The starting design is a 69-residue minibinder with three helices and an acidic tail, modelled against an excinuclease, or possibly one domain of it.

Target sequence: MRLKTWTAATALLLCALPGISQARDTALYLPFEKVVQQMLAEKKLDGSVKFYLAGVQPRGKVSVLSPNAVTNKKTNAFNKSDEAACEWALQSALLTLQDAARKANANAVTNIVSYYKKNERKDAATYECHAGAVVAGVAVKGDLSRID

Starting design: DDDDFAEFLYDFLNNDDDDDDMEKKMLALFRAASRSRNSEGYRLFRELYNEFIEEWDQMDDDDDRIIRQ

In silico complex, binder last:
């Protein structure tokens, strides 16, 4: 069941509860490589796929196998710091990209940019996260590539 | 039923590590809330649910094409 369909059904049950708070959407720009290194140390990433933000030049020949792979990950941010929720959301995105790269016979994801609401943001050191009280989200786009 | 609601609410509030199940957990809370007589738990659920919906809709992106390329 998709949440939007579910929301319509729930609105019938809660329609007597007016007064919706304005949703928070705090943009954070946090260290990308920190999360990759944490995941490698915890063995959540196995090292078979390397991750390169746009502006970071890999060593070797880059062949793009599947361009413009997009993932948008949201996570439970309740009772977490914004940074903690954001790191969890990025971890989810990197796991998804690792799996997709392996299925495509890629050993890298290159030219990674932010893609929040389809707006590209390029930075060679940080990722973009949007944090609220209950939900945090990271949207990224990158090329599933082989580096030889 | 009240036991189910309290259990699911507790699980959600303690931030289980399975982030991909967030929609499932919220749906389970909704079902349990419809059966519950716990007025304080129901009030907390309504506040949580309203905030979740607003933030989810604000951050939502219909484009998750990584699997379809």

The binder's third helix lies against a target loop, where E55 hydrogen bonds to the backbone of target A133, V134 and V135. Binder F12, M22, L48, E51 and F52 gather around target V134. Just past that helix, binder M59 sits among target K74, Y116 and H130, and binder D60 forms a salt bridge with that lysine.

Every structure and every change in binding here comes from computation, not experiment. Each step mutates the reference, the best design so far. Residues belong to the binder unless marked as the target's.

What do D62Q and Q69M do to the starting design?

Prediction: Binding is about the same. Position 62 has no lasting contact with either side chain, and position 69 loses only a faint touch on target S66 and P67. These tail positions seem to contribute little, and the reference stays.

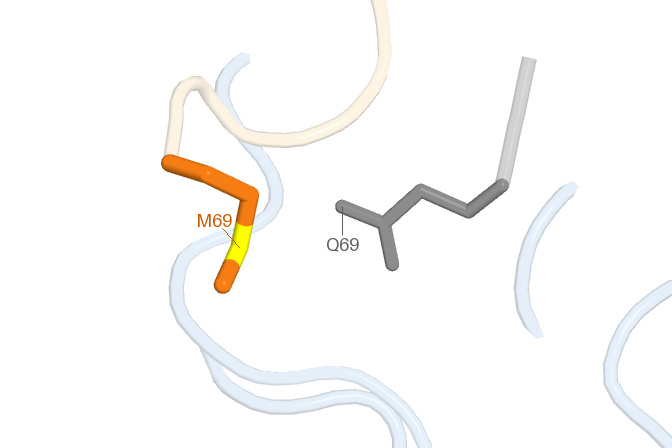
Q69M, with the old binder overlaid on the new pose and no target residue near enough to draw; close-ups show old side chains in gray, new ones in orange and target residues in blue. The close-ups each come from a single predicted structure, whose polar contacts are dashed; only those that persist from model to model count as bonds in the text.

How does the design respond to L27Y and E55M?

Prediction: Binding is far weaker, and the complex cannot be modelled reliably. L27 is outside the interface, whereas E55 bonds to the backbone of target A133 through V135. Methionine cannot replace a carboxylate as a hydrogen-bond acceptor, which is the likely cause, though tyrosine could also disturb the binder's fold.

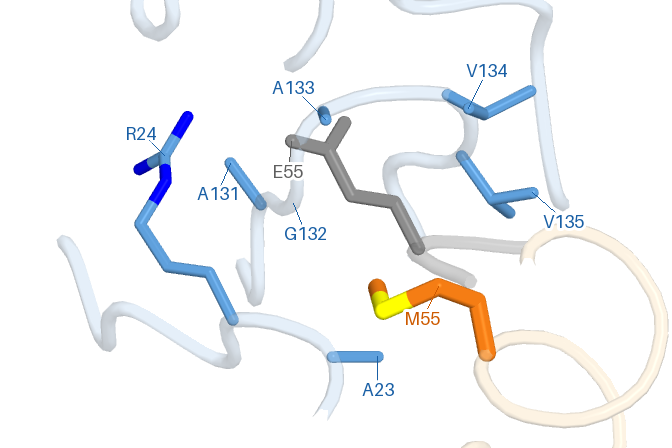
E55M beside target A23, R24 and A131 through V135.

What about L27V with E54N?

Prediction: The pair is harmless but no improvement. Position 27 stays clear of the target, and N54 gives up the glutamate's contact with target A23. That contact appears dispensable.

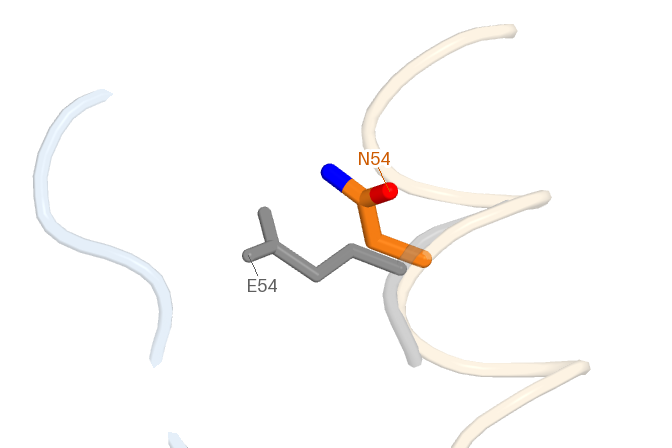
E54N, with the old binder overlaid on the new pose and no target residue close enough to show.

Where do F12V and D19E lead?

Prediction: Binding is essentially unchanged. The small valine loses phenylalanine's contacts with target N76 and V134, and position 19 moves from target T75 to W88. The binder shifts, forming hydrogen bonds from L13 to target N76 and from N14 to target N79, which may compensate.

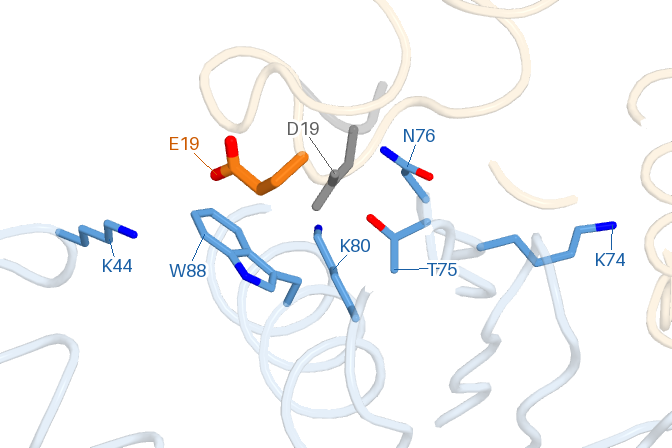
D19E near target K74, T75, N76, K80 and W88.

What happens with F30T, Y49M and D64F together?

Prediction: The result is a loss, with no trustworthy placement of the binder. In the reference, F30 and Y49 make no lasting target contact and D64 only grazes target V70 through N72, so contacts explain little. Removing two aromatic rings may loosen the binder's own helices.

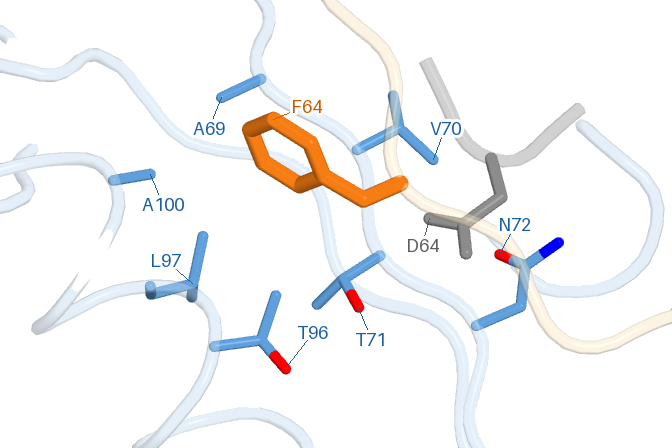
D64F with target A69 through N72, T96, L97 and A100.

How do N15F, D17E and D61E fare?

Prediction: They weaken binding. F15 rests against target N76, and E61 bonds through its backbone to target N72, but position 17 loses its backbone hydrogen bond to target W88. As the binder shifts, F12, M22 and L48 all leave target V134. The new contacts may not repay that lost nonpolar packing.

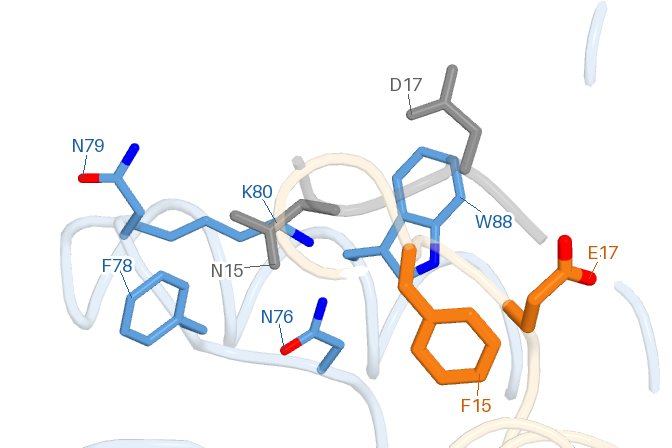
N15F and D17E near target N76, F78, N79, K80 and W88.

What follows from D17M and I66R?

Prediction: The pair is harmful and leaves the binding mode uncertain. I66 lies against target A69 and A100, a nonpolar patch that probably suits a charged arginine poorly. D17 bonds to target W88 through its backbone, which methionine retains, but the swap could reshape the loop. Either mutation may be responsible.

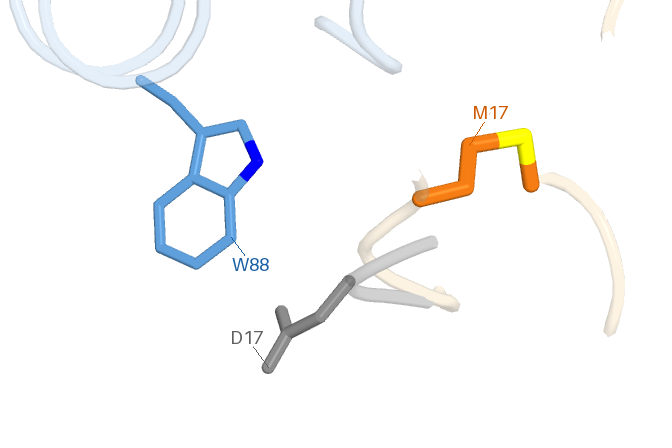
D17M beside target W88.

What is the effect of L48W with E51K?

Prediction: Binding weakens, and no dependable structure emerges. Both original residues touch target V134, and L48 also meets target F78. Tryptophan may be too bulky for that space, while lysine reverses a charge right beside it.

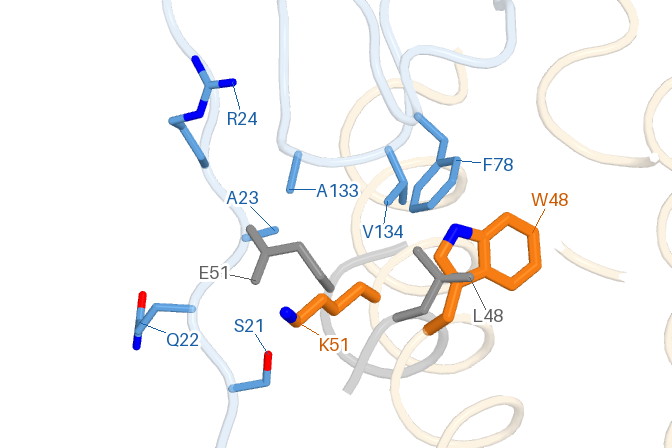
E51K and L48W among target S21 through R24, F78, A133 and V134.

How does the combination R46M, E54Q and M59H turn out?

Prediction: It brings a large loss, and the binder's position is unresolved. R46 is off the interface, and position 54 has already tolerated an amide. Suspicion therefore falls on position 59, where methionine nestles among target K74, Y116, H130, A131, V135 and A136. Histidine may be too polar for this pocket.

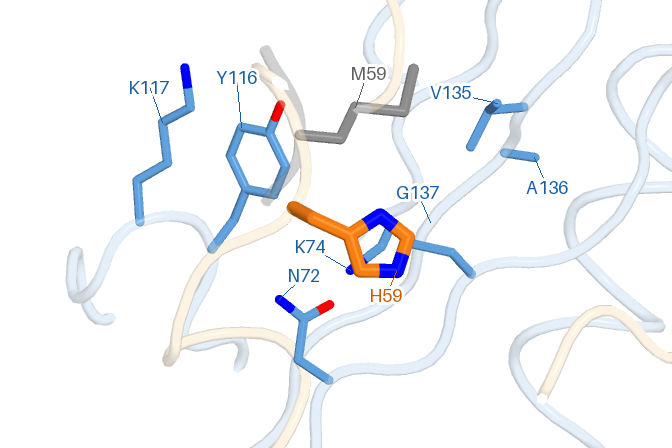
M59H, overlaid on the earlier design's pose, with target N72, K74, Y116, K117 and V135 through G137.

What comes of N15L and F52A?

Prediction: Binding is weaker, with no reliable model of the complex. N15 only brushes target N76 and K80, but F52 covers target V134 and V135. Alanine would leave much of that nonpolar surface uncovered, a plausible cause, although the other replacement at 15 also came with a loss.

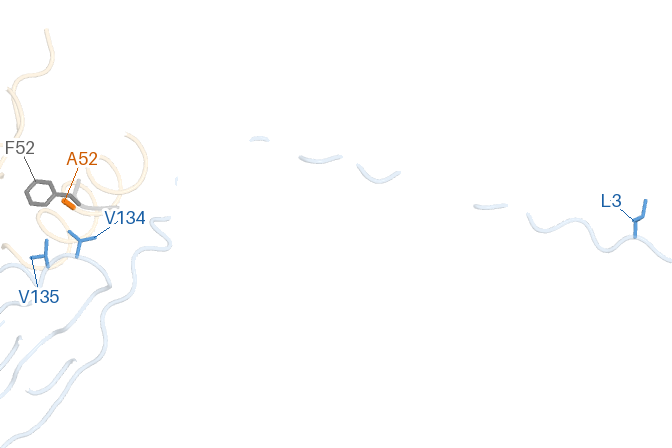
F52A with target L3, V134 and V135.

Do M26F and Q58L change anything?

Prediction: They are harmful, and the docking becomes doubtful. M26 does not engage the target. Q58 hydrogen bonds to target D25 and, through its backbone, to target K117. Leucine offers the aspartate no polar partner, which may account for the loss.

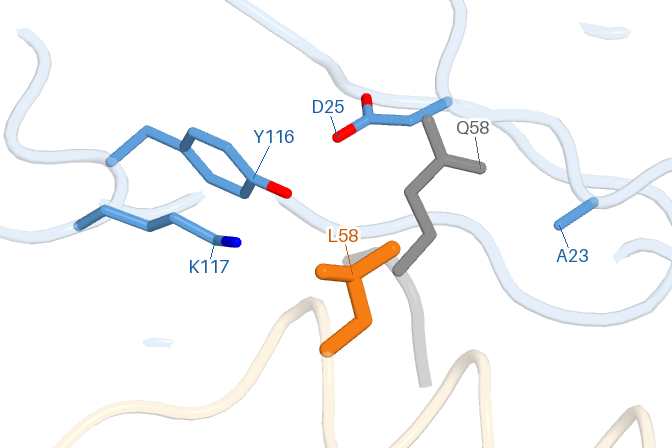
Q58L near target A23, D25, Y116 and K117.

What if D19E comes with M22F and Y42I?

Prediction: There is no real change. This time E19 forms a salt bridge with target K74 and bonds to its backbone. F22 keeps methionine's contacts with target T75, N76 and V135 but loses V134, and position 42 remains uninvolved. A new salt bridge does not guarantee a net gain, and the starting design is still the reference.

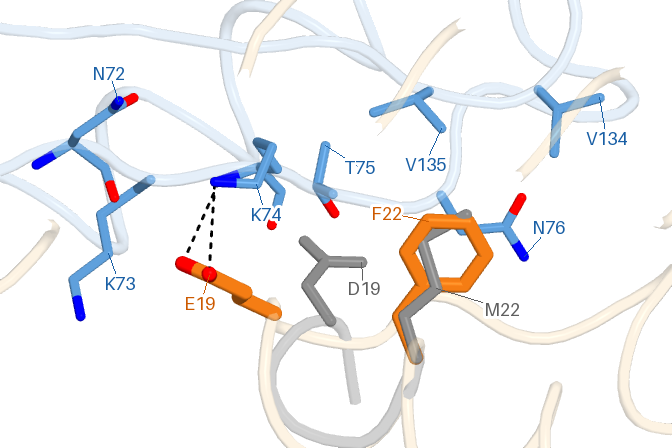
D19E and M22F, with the old binder overlaid on the new pose, beside target N72 through N76, V134 and V135.

How do L13A, D16N and M59F play out?

Prediction: Binding is stronger, and this becomes the reference. A13 keeps leucine's contact with target F78, adds target L12 and bonds through its backbone to target N79, perhaps because a small side chain allows a closer approach. Position 16, previously idle, now hydrogen bonds to target K80 and touches W88. F59 keeps methionine's partners and adds target D25 and G132, suggesting that a nonpolar ring fills the pocket well. Any of the three could contribute.

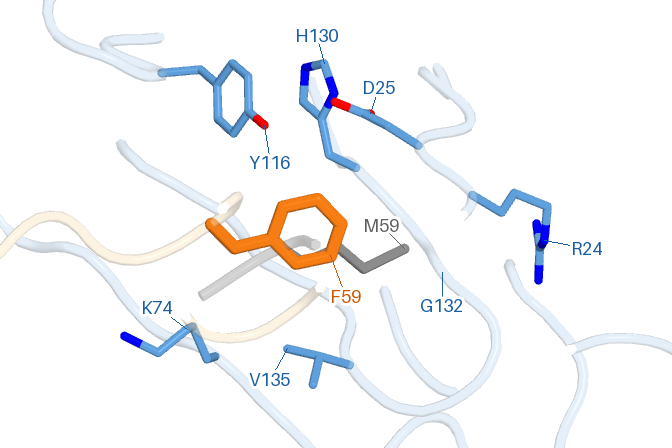
M59F among target R24, D25, K74, Y116, H130, G132 and V135.

What do N16M and D60Q make of that design?

Prediction: They give a gain and are carried forward. M16 trades the hydrogen bond to target K80 for packing against target K80, A85 and W88, where a flexible nonpolar chain can plausibly cover more surface. Q60 gives up the salt bridge to target K74, so that bridge seems inessential. New backbone hydrogen bonds also link F12, D17 and D62 to target K80, N76 and N72, respectively.

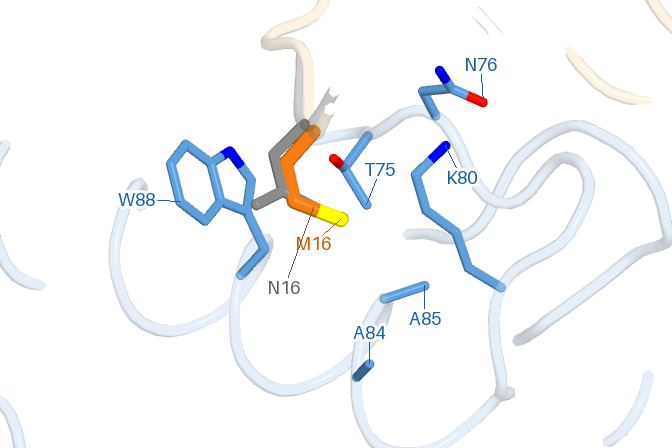
N16M with target T75, N76, K80, A84, A85 and W88.

What is the outcome of F12A, F45M and F59W?

Prediction: Binding falls sharply. A12 loses phenylalanine's contacts with target N76, F78, K80 and V134, and position 45 loses a slight touch on target L13. W59 reaches target G137 and V138 but leaves others, including V135 and A136. The binder shifts, pulling F5 and L9 off target A9. Tryptophan may overfill the pocket. Shrinking F12 may also matter, although valine was tolerated there in the starting design.

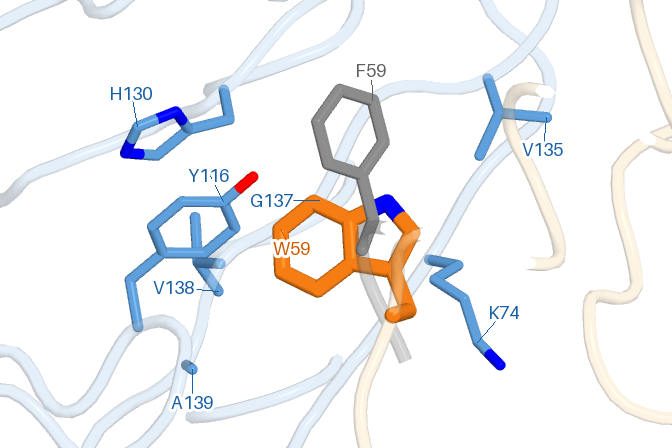
F59W among target K74, Y116, H130, V135 and G137 through A139.

Where do M22L and Q58I take the design?

Prediction: The loss is large, and no convincing complex forms in the model. M22 lies against target T75, N76 and V135, and leucine's shape may fit there less well than methionine's or phenylalanine's. Isoleucine, like leucine before it, removes the hydrogen-bonding group that position 58 presents to target D25.

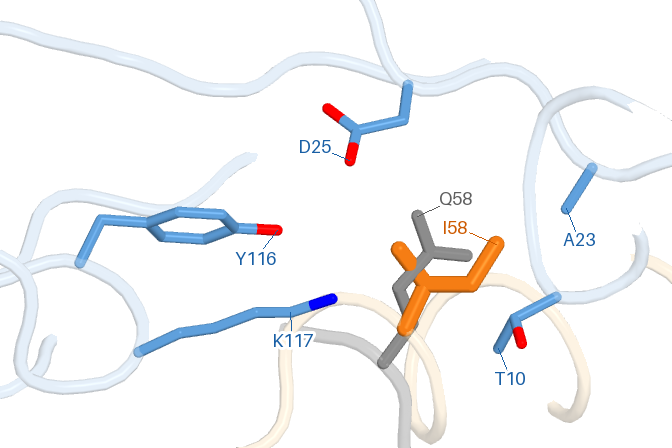
Q58I near target T10, A23, D25, Y116 and K117.

And G41L with Q58R?

Prediction: The pair is helpful and sets a new reference. Glycine only skims target W6 and L13, whereas L41 supplies a nonpolar side chain that rests on the tryptophan. R58 hydrogen bonds to the backbone of target R24 and lies along target D25, Y116 and K117. Its length and positive charge plausibly suit this spot, though the credit cannot be divided. Nearby, F59 moves toward target G137 and V138, and D19 gains a salt bridge to target K74.

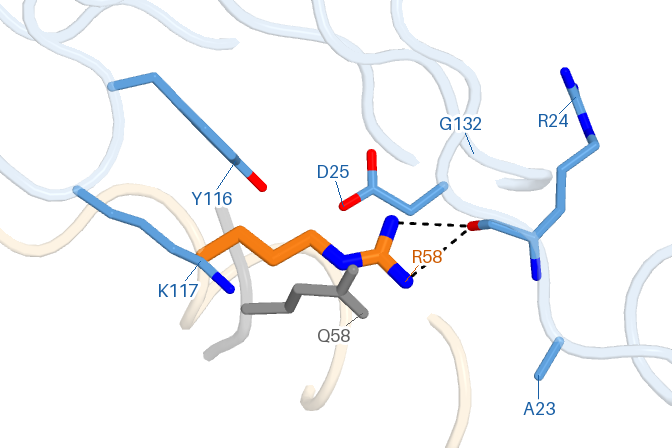
Q58R with target A23, R24, D25, Y116, K117 and G132.

What results from D19S and W56Y?

Prediction: Binding is much weaker. Both positions still touch target K74, but serine cannot keep the salt bridge, and tyrosine offers a smaller ring. Elsewhere, F5 and L9 lose contacts with target L13 and L12, and R65 comes close to the like-charged target K141. Poorer support around the target's K74 may contribute, but neither mutation is tested alone.

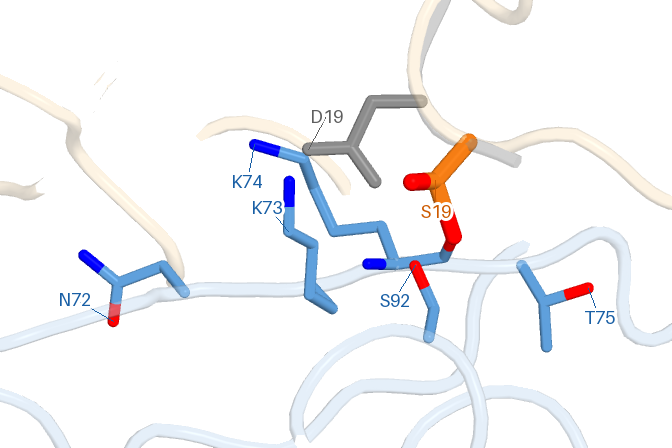
D19S beside target N72 through T75 and S92.

The best design overall is the reference set by G41L and Q58R. It carries L13A, D16M (by way of asparagine), G41L, Q58R, M59F and D60Q. Its predicted binding is far stronger than the starting design's, and its interface is modelled with confidence.

Final design: DDDDFAEFLYDFANNMDDDDDMEKKMLALFRAASRSRNSELYRLFRELYNEFIEEWDRFQDDDDRIIRQ

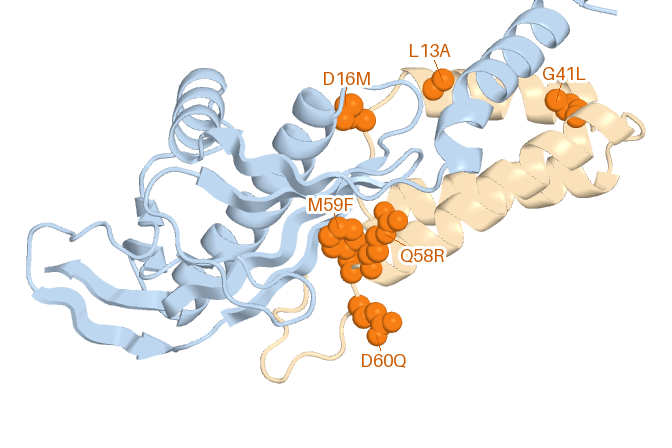
The whole final complex, with the target in pale blue, the binder in pale orange and side chains that differ from the start as orange spheres.

What does this target want from a binder? Since the mutations come in groups, each preference is an inference. The predictions favor glutamate at 55, bonding to the backbone of target A133 through V135, with L48, E51 and F52 gathered around target V134. They favor phenylalanine at 59, beside target K74 and Y116, and a hydrogen-bond donor at 58, with arginine in the best design. Around target K74, they favor keeping an acidic residue at 19 and tryptophan at 56, while the charge at 60 is expendable.

Further along the interface, the favored design has a small alanine at 13 against target F78, methionine at 16 on target W88 and leucine at 41 on target W6. It keeps F12, N15 and D17, which hydrogen bond to target N76, and M22 beside them.

The predictions argue against purely nonpolar side chains at 55 or 58, histidine or tryptophan at 59, extra bulk at 48, a cavity at 52 and a positive charge at 51 or 66. They also suggest caution with the aromatic residues at 30 and 49, which may support the binder's fold without touching the target.